Researcher: The target is large ribosomal subunit protein uL29 from Chloroflexota: MRAKEVREMSLEKAEETLEDAREAFFKLRFQFATGQLPDTSKLRTARREIARIATVVREMERAQEVSK

The starting antibody Fv is: VH: QVQLQESGAEVMKPGASVKISCKATGYSITDKIMEWMKQRPGGGLEYIGEIRPGKSGAYYNEKFKGKATFTADTSSNTAYMQLSSLTSEDSAVYYCARDTFRDDYWGQGTTLTVSS VL: DIELTQSPATLSVTPGDSVSLSCRASQSVDFLVHWYQQKSHEPPRLLIKYADILLSGIPSRFSGSGSGTDFTLSINSVETEDFGMYFCGQESLLNFTFGGGTKLEIK

Predicted structure:
Amino acid sequence: MRAKEVREMSLEKAEETLEDAREAFFKLRFQFATGQLPDTSKLRTARREIARIATVVREMERAQEVSK
Amino acid sequence: QVQLQESGAEVMKPGASVKISCKATGYSITDKIMEWMKQRPGGGLEYIGEIRPGKSGAYYNEKFKGKATFTADTSSNTAYMQLSSLTSEDSAVYYCARDTFRDDYWGQGTTLTVSS
Amino acid sequence: DIELTQSPATLSVTPGDSVSLSCRASQSVDFLVHWYQQKSHEPPRLLIKYADILLSGIPSRFSGSGSGTDFTLSINSVETEDFGMYFCGQESLLNFTFGGGTKLEIK
């Protein structure tokens, strides 16, 4: 998911998206630990997805605090 | 509000097993990942692993594979960690925590003492 | 596993001083580093997530910075309630790992 797509969301939706990304990363780590993950590059991709979404959530939180 | 209540302190003999409980209130344990942590006196935190109750199983740090086993009872909203074949190296405070990288919900800690 | 090295091990300061605590990773962890405070007989408390995102309710005198392998927790004008242990933790690889901690104590 691209950062600009996340910026178009509400903060609530962006936080839900971050939680979904963390859940996806958990699933991949479980698959890896049980020998059920043939493409291990997915672990790094999922980790970077989390970081990307978290960066945008932080930007949105700062923007909301200023507008209050 | 969200609260994690762990079972009380335990004093155990080497070779025994112990089961630590973590009862959640304020949310369903099936909604969030739960982590388990170990902290020996004067030491830093050590990650044991995590579970998503009611969904995909559990992930264990290799150091604790065979030592720790995670289970959950969704009807009582309670997670469990069993530690087997106890040694003095298992003497520590054990925490359950919910989503430690976003939320600030930790159990109060369970002190385990394994004495020879 | 990724090793996190915190320095200094102990930092003795007077209230009002500003301080920086270091956390260095044995390999890149991108931004996936978090900072915790722990006071005696309490569980850890999350202060900062993803290197620089301050949690709600944490005083603005706390801030985080860094990426890759070098991370810093800064406390601008230390207050008496800030004394205690500080840990960094990372979630970049399969196993989460934590640093050994920095003790912030009154001089």
């Amino acid at each position: 998911m691209r950062a600009k797509e996340v910026r178009e969301m509400s903060l609530e939706k962006a936080e839900e998206t971050l939680e979904d990304a963390r859940e996806a990363f958990f699933k991949l780590r479980f698959q890896f630990a049980t020998g059920q993950l043939p493409d291990t590059s997915k672990l790094r991709t999922a980790r970077r997805e989390i970081a990307r979404i978290a960066t945008v959530v932080r930007e949105m939180e700062r923007a909301q605090e200023v507008s209050k | 509000q969200v609260q994690l209540q762990e079972s009380g302190a335990e004093v155990m003999k080497p070779g025994a097993s112990v089961k630590i409980s973590c009862k959640a209130t304020g949310y369903s344990i099936t909604d969030k990942i739960m982590e388990w942590m170990k902290q020996r006196p004067g030491g830093g935190l050590e990650y044991i692993g995590e579970i998503r109750p009611g969904k995909s199983g559990a992930y264990y740090n290799e150091k604790f594979k065979g030592k720790a086993t995670f289970t959950a009872d969704t009807s009582s909203n309670t997670a469990y960690m069993q530690l087997s074949s106890l040694t003095s190296e298992d003497s520590a405070v054990y925490y359950c925590a919910r989503d430690t990288f976003r939320d600030d919900y930790w159990g109060q800690g369970t002190t385990l003492t394994v004495s020879s | 596993d990724i090793e996190l090295t915190q320095s200094p091990a102990t930092l003795s300061v007077t209230p009002g001083d500003s301080v920086s605590l270091s956390c260095r990773a044995s390999q890149s962890v991108d931004f996936l580093v978090h900072w915790y405070q722990q006071k005696s007989h309490e569980p850890p408390r999350l202060l900062i997530k993803y290197a620089d995102i301050l949690l709600s309710g944490i005083p603005s005198r706390f801030s985080g910075s860094g990426s890759g392998t070098d991370f810093t927790l800064s406390i601008n004008s230390v207050e008496t309630e800030d004394f205690g242990m500080y840990f960094c933790g990372q979630e970049s690889l399969l196993n989460f790992t934590f640093g050994g901690g920095t003790k912030l104590e009154i001089k």

Modeller: All structures and binding changes here are computed predictions, not laboratory measurements.

Researcher: I number each antibody chain sequentially, prefixed H: or L:, and leave target residues unprefixed. H:Phe101 rests against Arg22, while L:Leu94 touches Phe32 and hydrogen-bonds to Arg29 through its backbone. What happens to binding with glutamate in place of H:Phe101 and tryptophan in place of L:Leu94?

Modeller: Predicted binding deteriorates, and the candidate has no reliable placement. Glutamate may be repelled by nearby Glu19, or tryptophan may be too bulky. The starting design remains the incumbent.

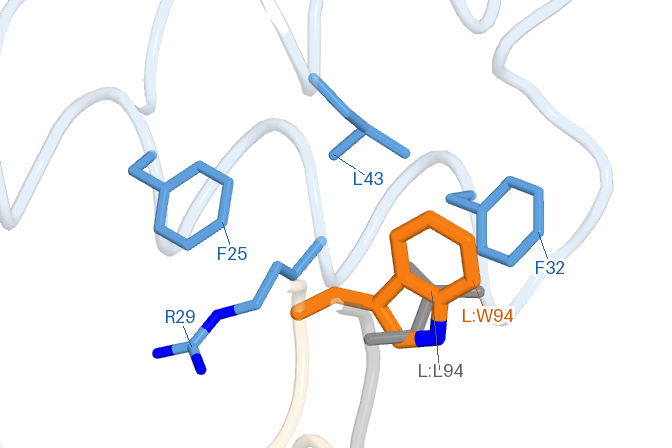
Tryptophan in place of L:Leu94 near Arg29 and Phe32, with old side chains gray, new ones orange and target residues blue. These views use one predicted model apiece and draw its polar contacts as dashes; the description keeps to bonds found in a majority of the models.

Researcher: H:Ser56 grazes Phe26, Lys27 and Phe30, H:Gly57 grazes both phenylalanines, and L:Ile53 lies against Arg58. Should asparagine, arginine and threonine, respectively, go into affinity maturation?

Modeller: They are optional; predicted binding seems unaffected, so the incumbent stays. H:Asn56 makes no lasting contact, and L:Thr53 still meets Arg58. H:Arg57 covers Phe26, Lys27 and Phe30, but repulsion from Lys27 may offset that.

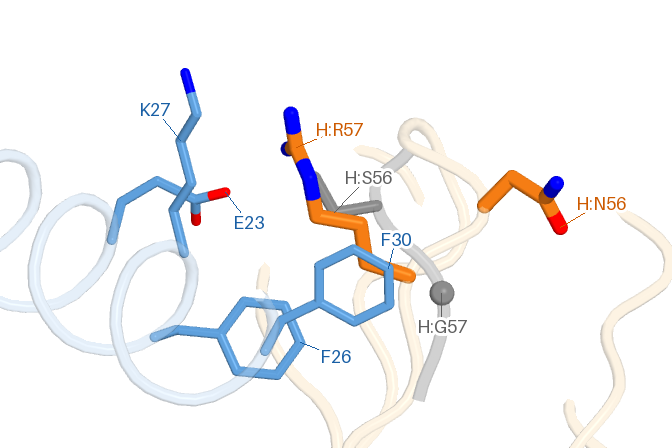
Arginine in place of H:Gly57 and asparagine in place of H:Ser56, near Phe26, Lys27 and Phe30.

Researcher: What is the verdict on asparagine alone in place of L:Ile53, which touches Arg58?

Modeller: Neutral in the predictions, and not kept. Asparagine retains that contact and hydrogen-bonds to Glu61, perhaps merely trading a bond with water for one with the target.

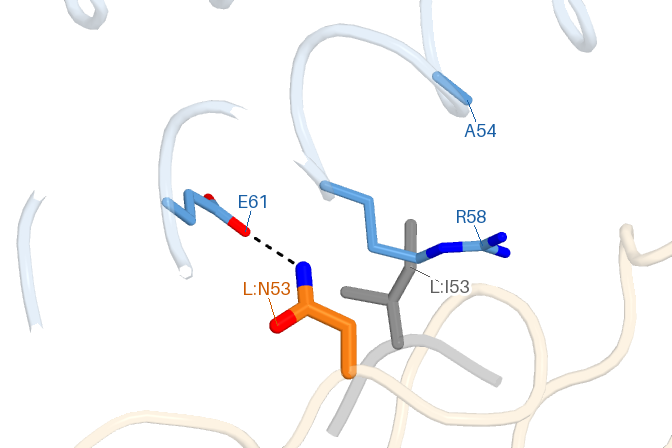
Asparagine in place of L:Ile53, near Arg58 and Glu61.

Researcher: L:Leu93 only brushes Phe25, Arg29 and Arg47. How does isoleucine there rank against the incumbent?

Modeller: Their predicted binding looks equivalent, so leucine stays. Isoleucine just skims Arg47, suggesting that neither isomer contributes much.

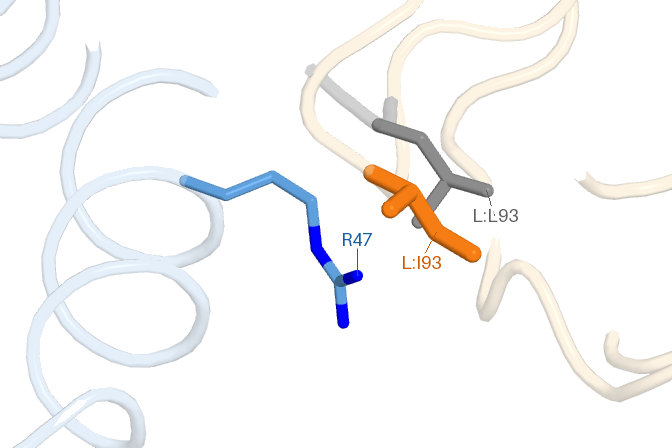
Isoleucine in place of L:Leu93, beside Arg47.

Researcher: What is the impact of aspartate in place of H:Ser56, at the fringe of Phe26, Lys27 and Phe30?

Modeller: Predicted binding strength is about unchanged, and serine stays. Aspartate reaches Lys27 but also approaches the like-charged Glu23, so the effects may cancel.

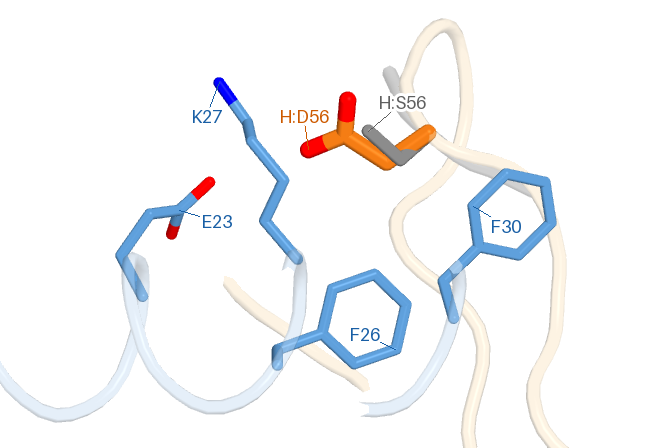
Aspartate in place of H:Ser56, between Glu23 and Lys27.

Researcher: H:Arg52 salt-bridges Glu23 and lies on Phe26, H:Arg102 hydrogen-bonds to the Glu15 backbone, and L:Leu94 meets Arg29 and Phe32. How do isoleucine, phenylalanine and asparagine, respectively, affect the thermodynamic favourability of binding?

Modeller: It is predicted to go down, and the candidate is dropped. Its placement is uncertain, but removing two positive charges facing an acidic stretch is plausibly costly, as is losing leucine's hydrophobic surface.

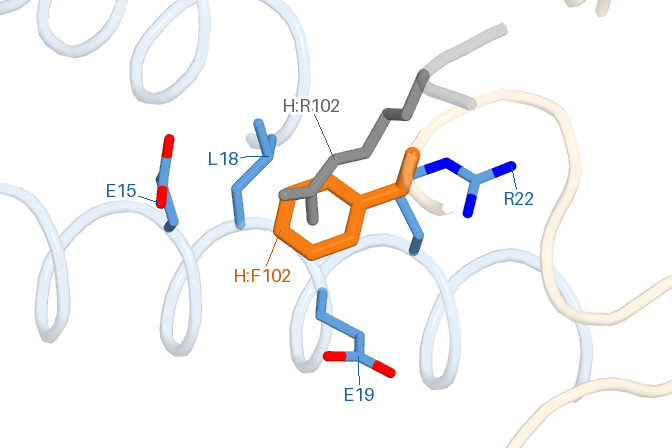
Phenylalanine in place of H:Arg102, near Glu15, Leu18, Glu19 and Arg22.

Researcher: H:Lys32 salt-bridges Glu19, H:Glu35 grazes Arg22, and H:Ser56 remains peripheral. What happens with methionine, aspartate and threonine in their respective places?

Modeller: Binding deteriorates in the prediction, so the incumbent holds. No dependable arrangement emerges. Methionine cannot form the salt bridge and the shorter aspartate may leave Arg22 less compensated, though neither effect is isolated.

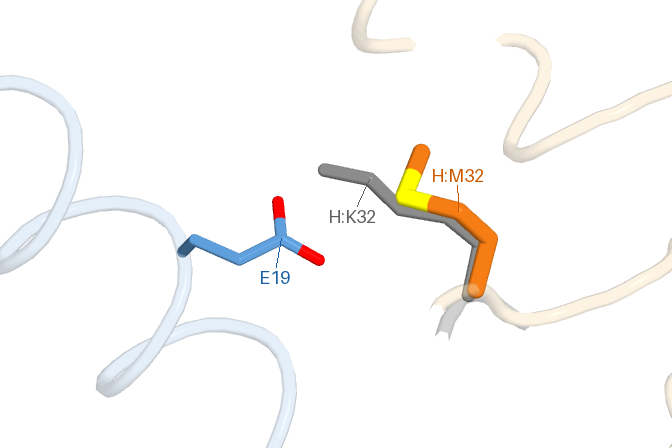
Methionine in place of H:Lys32 near Glu19, with the candidate overlaid on the earlier design's pose.

Researcher: Should we adopt arginine in place of H:Lys32, asparagine in place of H:Arg52 and aspartate in place of L:Glu91? The old residues meet Glu19, meet Glu23 and Phe26, and skim Arg22 and Phe25, respectively.

Modeller: No; together they undermine predicted binding and leave the docking unresolved. Two replacements preserve charge, so I suspect the loss of H:Arg52 with its salt bridge.

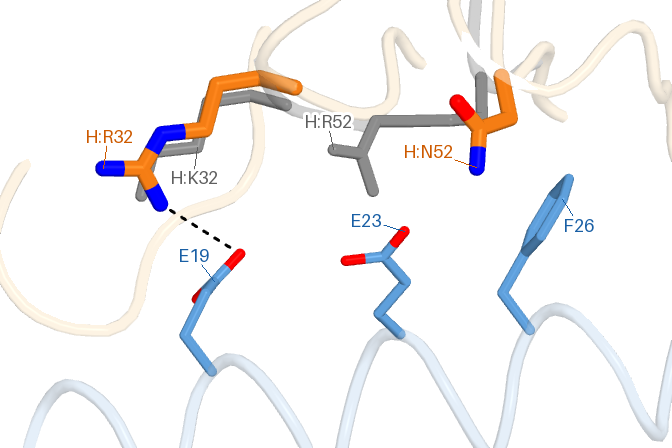
Asparagine in place of H:Arg52 and arginine in place of H:Lys32, near Glu19, Glu23 and Phe26.

Researcher: What is the verdict on arginine in place of H:Lys32, the partner of Glu19, with histidine in place of H:Phe101, which lies on Arg22?

Modeller: Beneficial by prediction, and this becomes the incumbent. H:His101 still lies on Arg22 and hydrogen-bonds to both it and Glu19, while H:Arg102 gains contact with Glu19. H:Arg32 has no stable partner, H:Asp99 loses its salt bridge to Arg22, and L:Phe96 eases off Arg29. A polar ring may suit this charged patch, though the two replacements share the result.

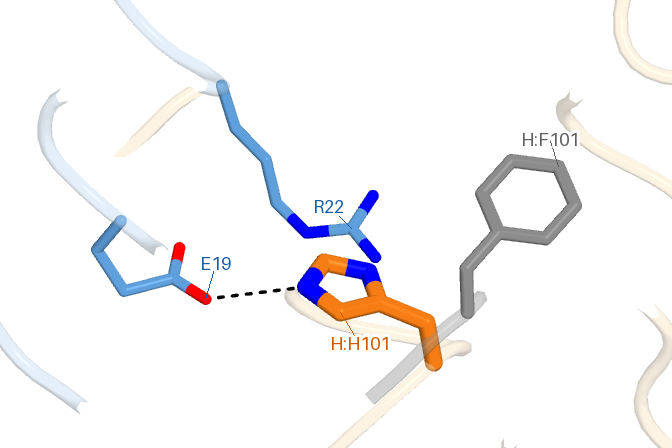
Histidine in place of H:Phe101, beside Glu19 and Arg22.

Researcher: L:Asp30 salt-bridges Arg47, L:Phe31 covers Ala51, Ala54, Thr55 and Arg58, and L:Phe96 brushes Arg29. How does a candidate with asparagine, serine and lysine, respectively, rank?

Modeller: The incumbent is predicted to bind far more strongly and stays. The candidate cannot be placed reliably. Lysine may put a positive charge beside Arg29, just as the other replacements remove an acid and a broad contact surface.

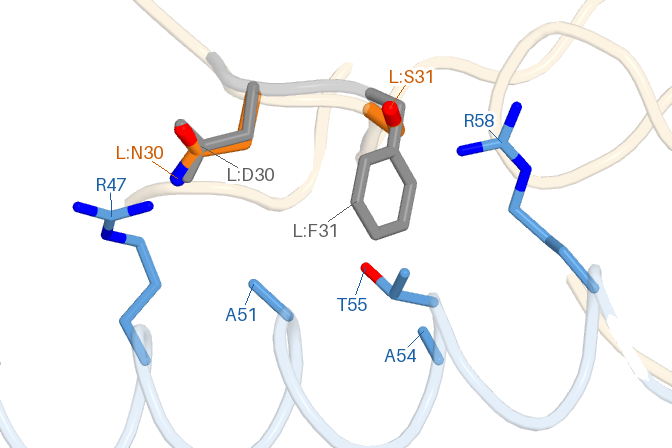
Serine in place of L:Phe31 and asparagine in place of L:Asp30, overlaid on the earlier design's pose near Arg47, Ala51 and Thr55.

Researcher: H:Arg52 engages Glu23 and Phe26, H:Tyr59 rests on Arg29 and Ala33, and L:Leu32 lightly touches Arg47, Ile50, Ala51 and Ala54. What is the impact of glutamine, histidine and valine, respectively?

Modeller: Predicted binding strength falls sharply, and none is kept. Without a trustworthy complex, I can only infer that a lost salt bridge and smaller side chains loosen several contacts at once.

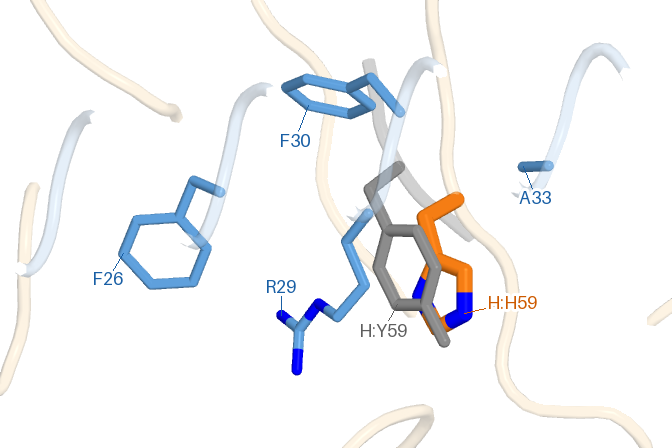
Histidine in place of H:Tyr59, near Phe26, Arg29 and Ala33.

Researcher: H:Gly57 skims Phe26 and Phe30, and H:His101 hydrogen-bonds to Glu19 and Arg22. How does favourability respond to glutamate in place of the glycine and arginine in place of the histidine?

Modeller: It goes up in the prediction, and both carry forward. H:Glu57 lies against both phenylalanines, plausibly adding contact without a positive charge near Lys27. H:Arg101 loses the hydrogen bonds and sits near the like-charged Arg22, so its contacts do not explain the gain.

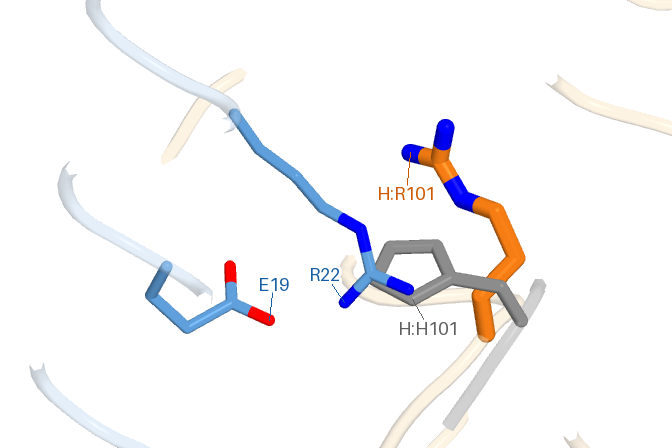
Arginine in place of H:His101, near Glu19 and Arg22.

Researcher: What happens with glycine in place of L:Leu93, still only grazing Phe25, Arg29 and Arg47?

Modeller: Predicted binding improves, and glycine joins the incumbent. It hardly reaches Phe25 and Arg47, so contacts offer no explanation. Less bulk or a freer backbone may help the loop settle.

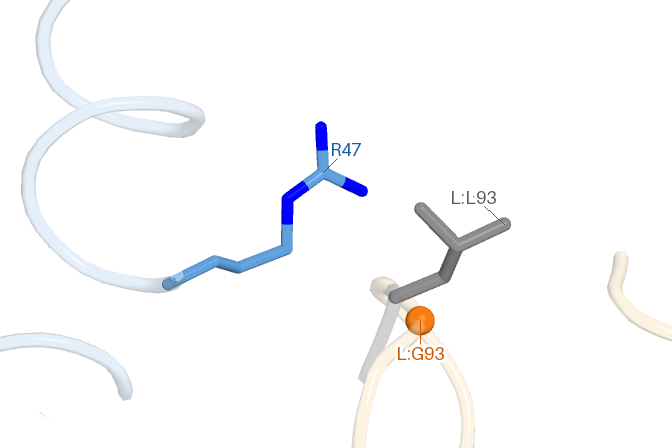
Glycine in place of L:Leu93, near Arg47.

Researcher: H:Arg101 sits near Arg22, L:Asp30 now just brushes Ala51, and L:Phe31 covers Ala54, Thr55 and Arg58. Should histidine, leucine and asparagine, respectively, go forward?

Modeller: Yes; they boost predicted binding and make the new incumbent. H:His101 regains its hydrogen bonds to Glu19 and Arg22. L:Leu30 nestles against Arg47, Arg48 and Ala51, and L:Asn31 hydrogen-bonds to Thr55 and the Ala51 backbone. Elsewhere, contacts form with Arg29, Arg47 and Arg58, while salt bridges to Glu19 and Glu61 and a contact with Phe26 lapse. Leucine probably suits the arginines' hydrocarbon stems, but no replacement earns separate credit.

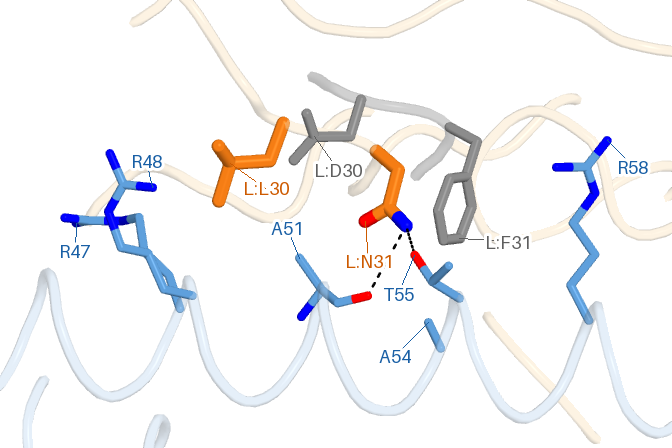
Asparagine in place of L:Phe31 and leucine in place of L:Asp30, near Arg47, Arg48, Ala51 and Thr55.

Researcher: H:Glu50 and H:Arg52 flank Phe26 and salt-bridge Arg29 and Glu23, respectively. L:Leu32 fits against Arg47, Ile50 and Ala51. What is the verdict on isoleucine, glutamine and phenylalanine, in that order?

Modeller: Strongly detrimental by prediction, so the incumbent stands. No convincing complex forms. Neither salt bridge can survive, and phenylalanine may crowd the space leucine fills.

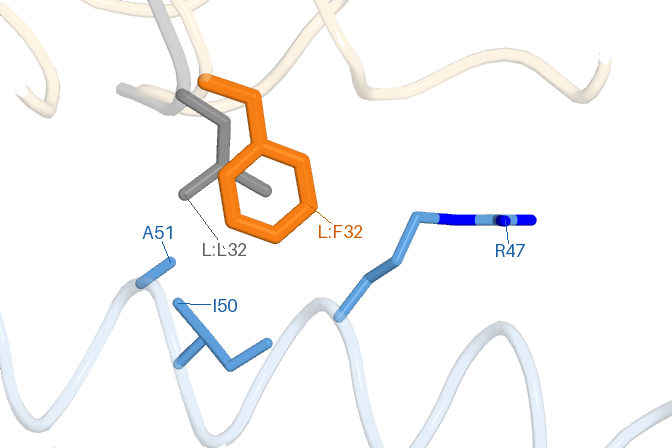
Phenylalanine in place of L:Leu32, near Arg47, Ile50 and Ala51.

Researcher: H:Lys55 has no regular partner, L:Leu32 meets Arg47, Ile50 and Ala51, and L:Ile53 meets Arg58. How do arginine, asparagine and leucine, respectively, rank against the incumbent?

Modeller: The incumbent binds more strongly in the prediction and is retained. L:Leu53 keeps Arg58, but L:Asn32 only grazes Ile50, H:Arg55 approaches the like-charged Lys27, and H:His101 loses Glu19. Lost hydrophobic contact and added repulsion are both plausible causes.

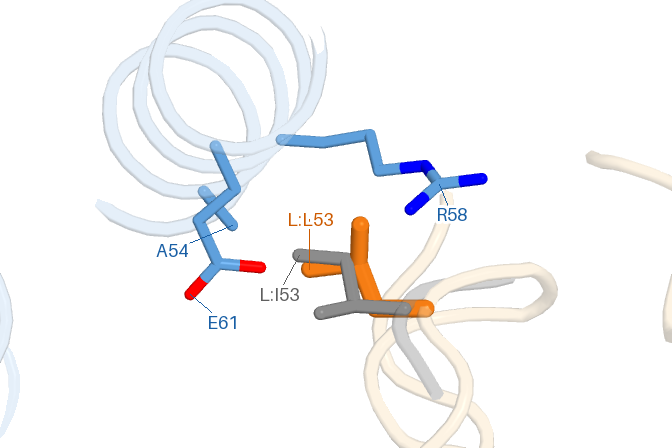
Leucine in place of L:Ile53, near Ala54, Arg58 and Glu61.

Researcher: H:Ile33 touches Phe26, H:Ser56 skims Phe30, and H:Thr100 makes no consistent contact. What is the impact of leucine, glycine and tyrosine, respectively?

Modeller: Predicted binding strength increases, and all three are kept. H:Leu33 reaches Glu23 as well as Phe26, H:Gly56 stays marginal, and H:Tyr100 lies on Glu19 and hydrogen-bonds to Glu16. H:Arg32 also gains contact with Glu19, H:Tyr59 with Phe26, and L:Ile53 with Val57. Wider coverage of the acidic stretch may explain the joint gain.

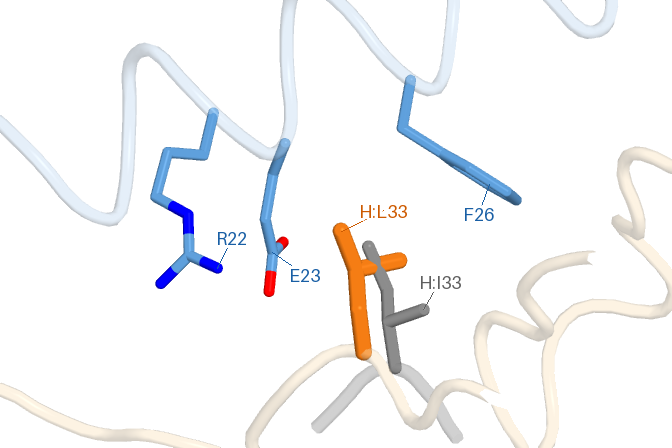
Leucine in place of H:Ile33, near Arg22, Glu23 and Phe26.

Researcher: Which design is best overall?

Modeller: That last candidate, which has a confidently modelled interface and is predicted to bind far better than the start: VH: QVQLQESGAEVMKPGASVKISCKATGYSITDRLMEWMKQRPGGGLEYIGEIRPGKGEAYYNEKFKGKATFTADTSSNTAYMQLSSLTSEDSAVYYCARDYHRDDYWGQGTTLTVSS VL: DIELTQSPATLSVTPGDSVSLSCRASQSVLNLVHWYQQKSHEPPRLLIKYADILLSGIPSRFSGSGSGTDFTLSINSVETEDFGMYFCGQESGLNFTFGGGTKLEIK

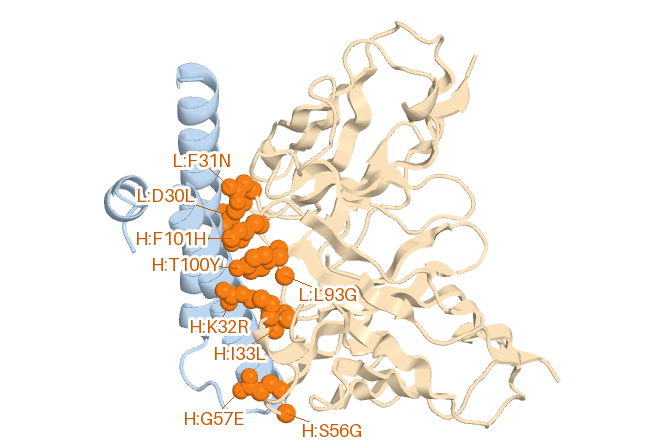
The final complex, with the target pale blue, the binder pale orange and side chains that differ from the start as orange spheres.

Researcher: What does this target want from a binder?

Modeller: The predictions favor positive and hydrogen-bonding side chains along its acidic stretch. In the final model, H:Arg32 salt-bridges Glu16, Asp20 and Glu23, H:Arg52 pairs with Glu23, and H:Arg102 with Glu15 and Glu61. The polar rings of H:Tyr100 and H:His101 meet Glu16 and Glu19.

Around Phe26 and Phe30, they favor close packing from H:Leu33, H:Tyr59 and the stem of H:Glu57. Arg29 takes an acid, H:Glu50, with hydrophobic L:Leu94 and L:Phe96 alongside and a small glycine at L:93. The stretch from Arg47 to Arg58 suits leucines at L:30 and L:32, the ring of L:Tyr50 and hydrogen bonds from L:Asn31, while H:56 and L:53 appear tolerant.

The predictions argue against replacing H:Arg52, L:Leu32 or L:Leu94, removing the charge at H:32 or H:50, or putting an acid at H:101 or lysine at L:96. Each of those changes comes bundled with others, so the individual warnings remain inferences.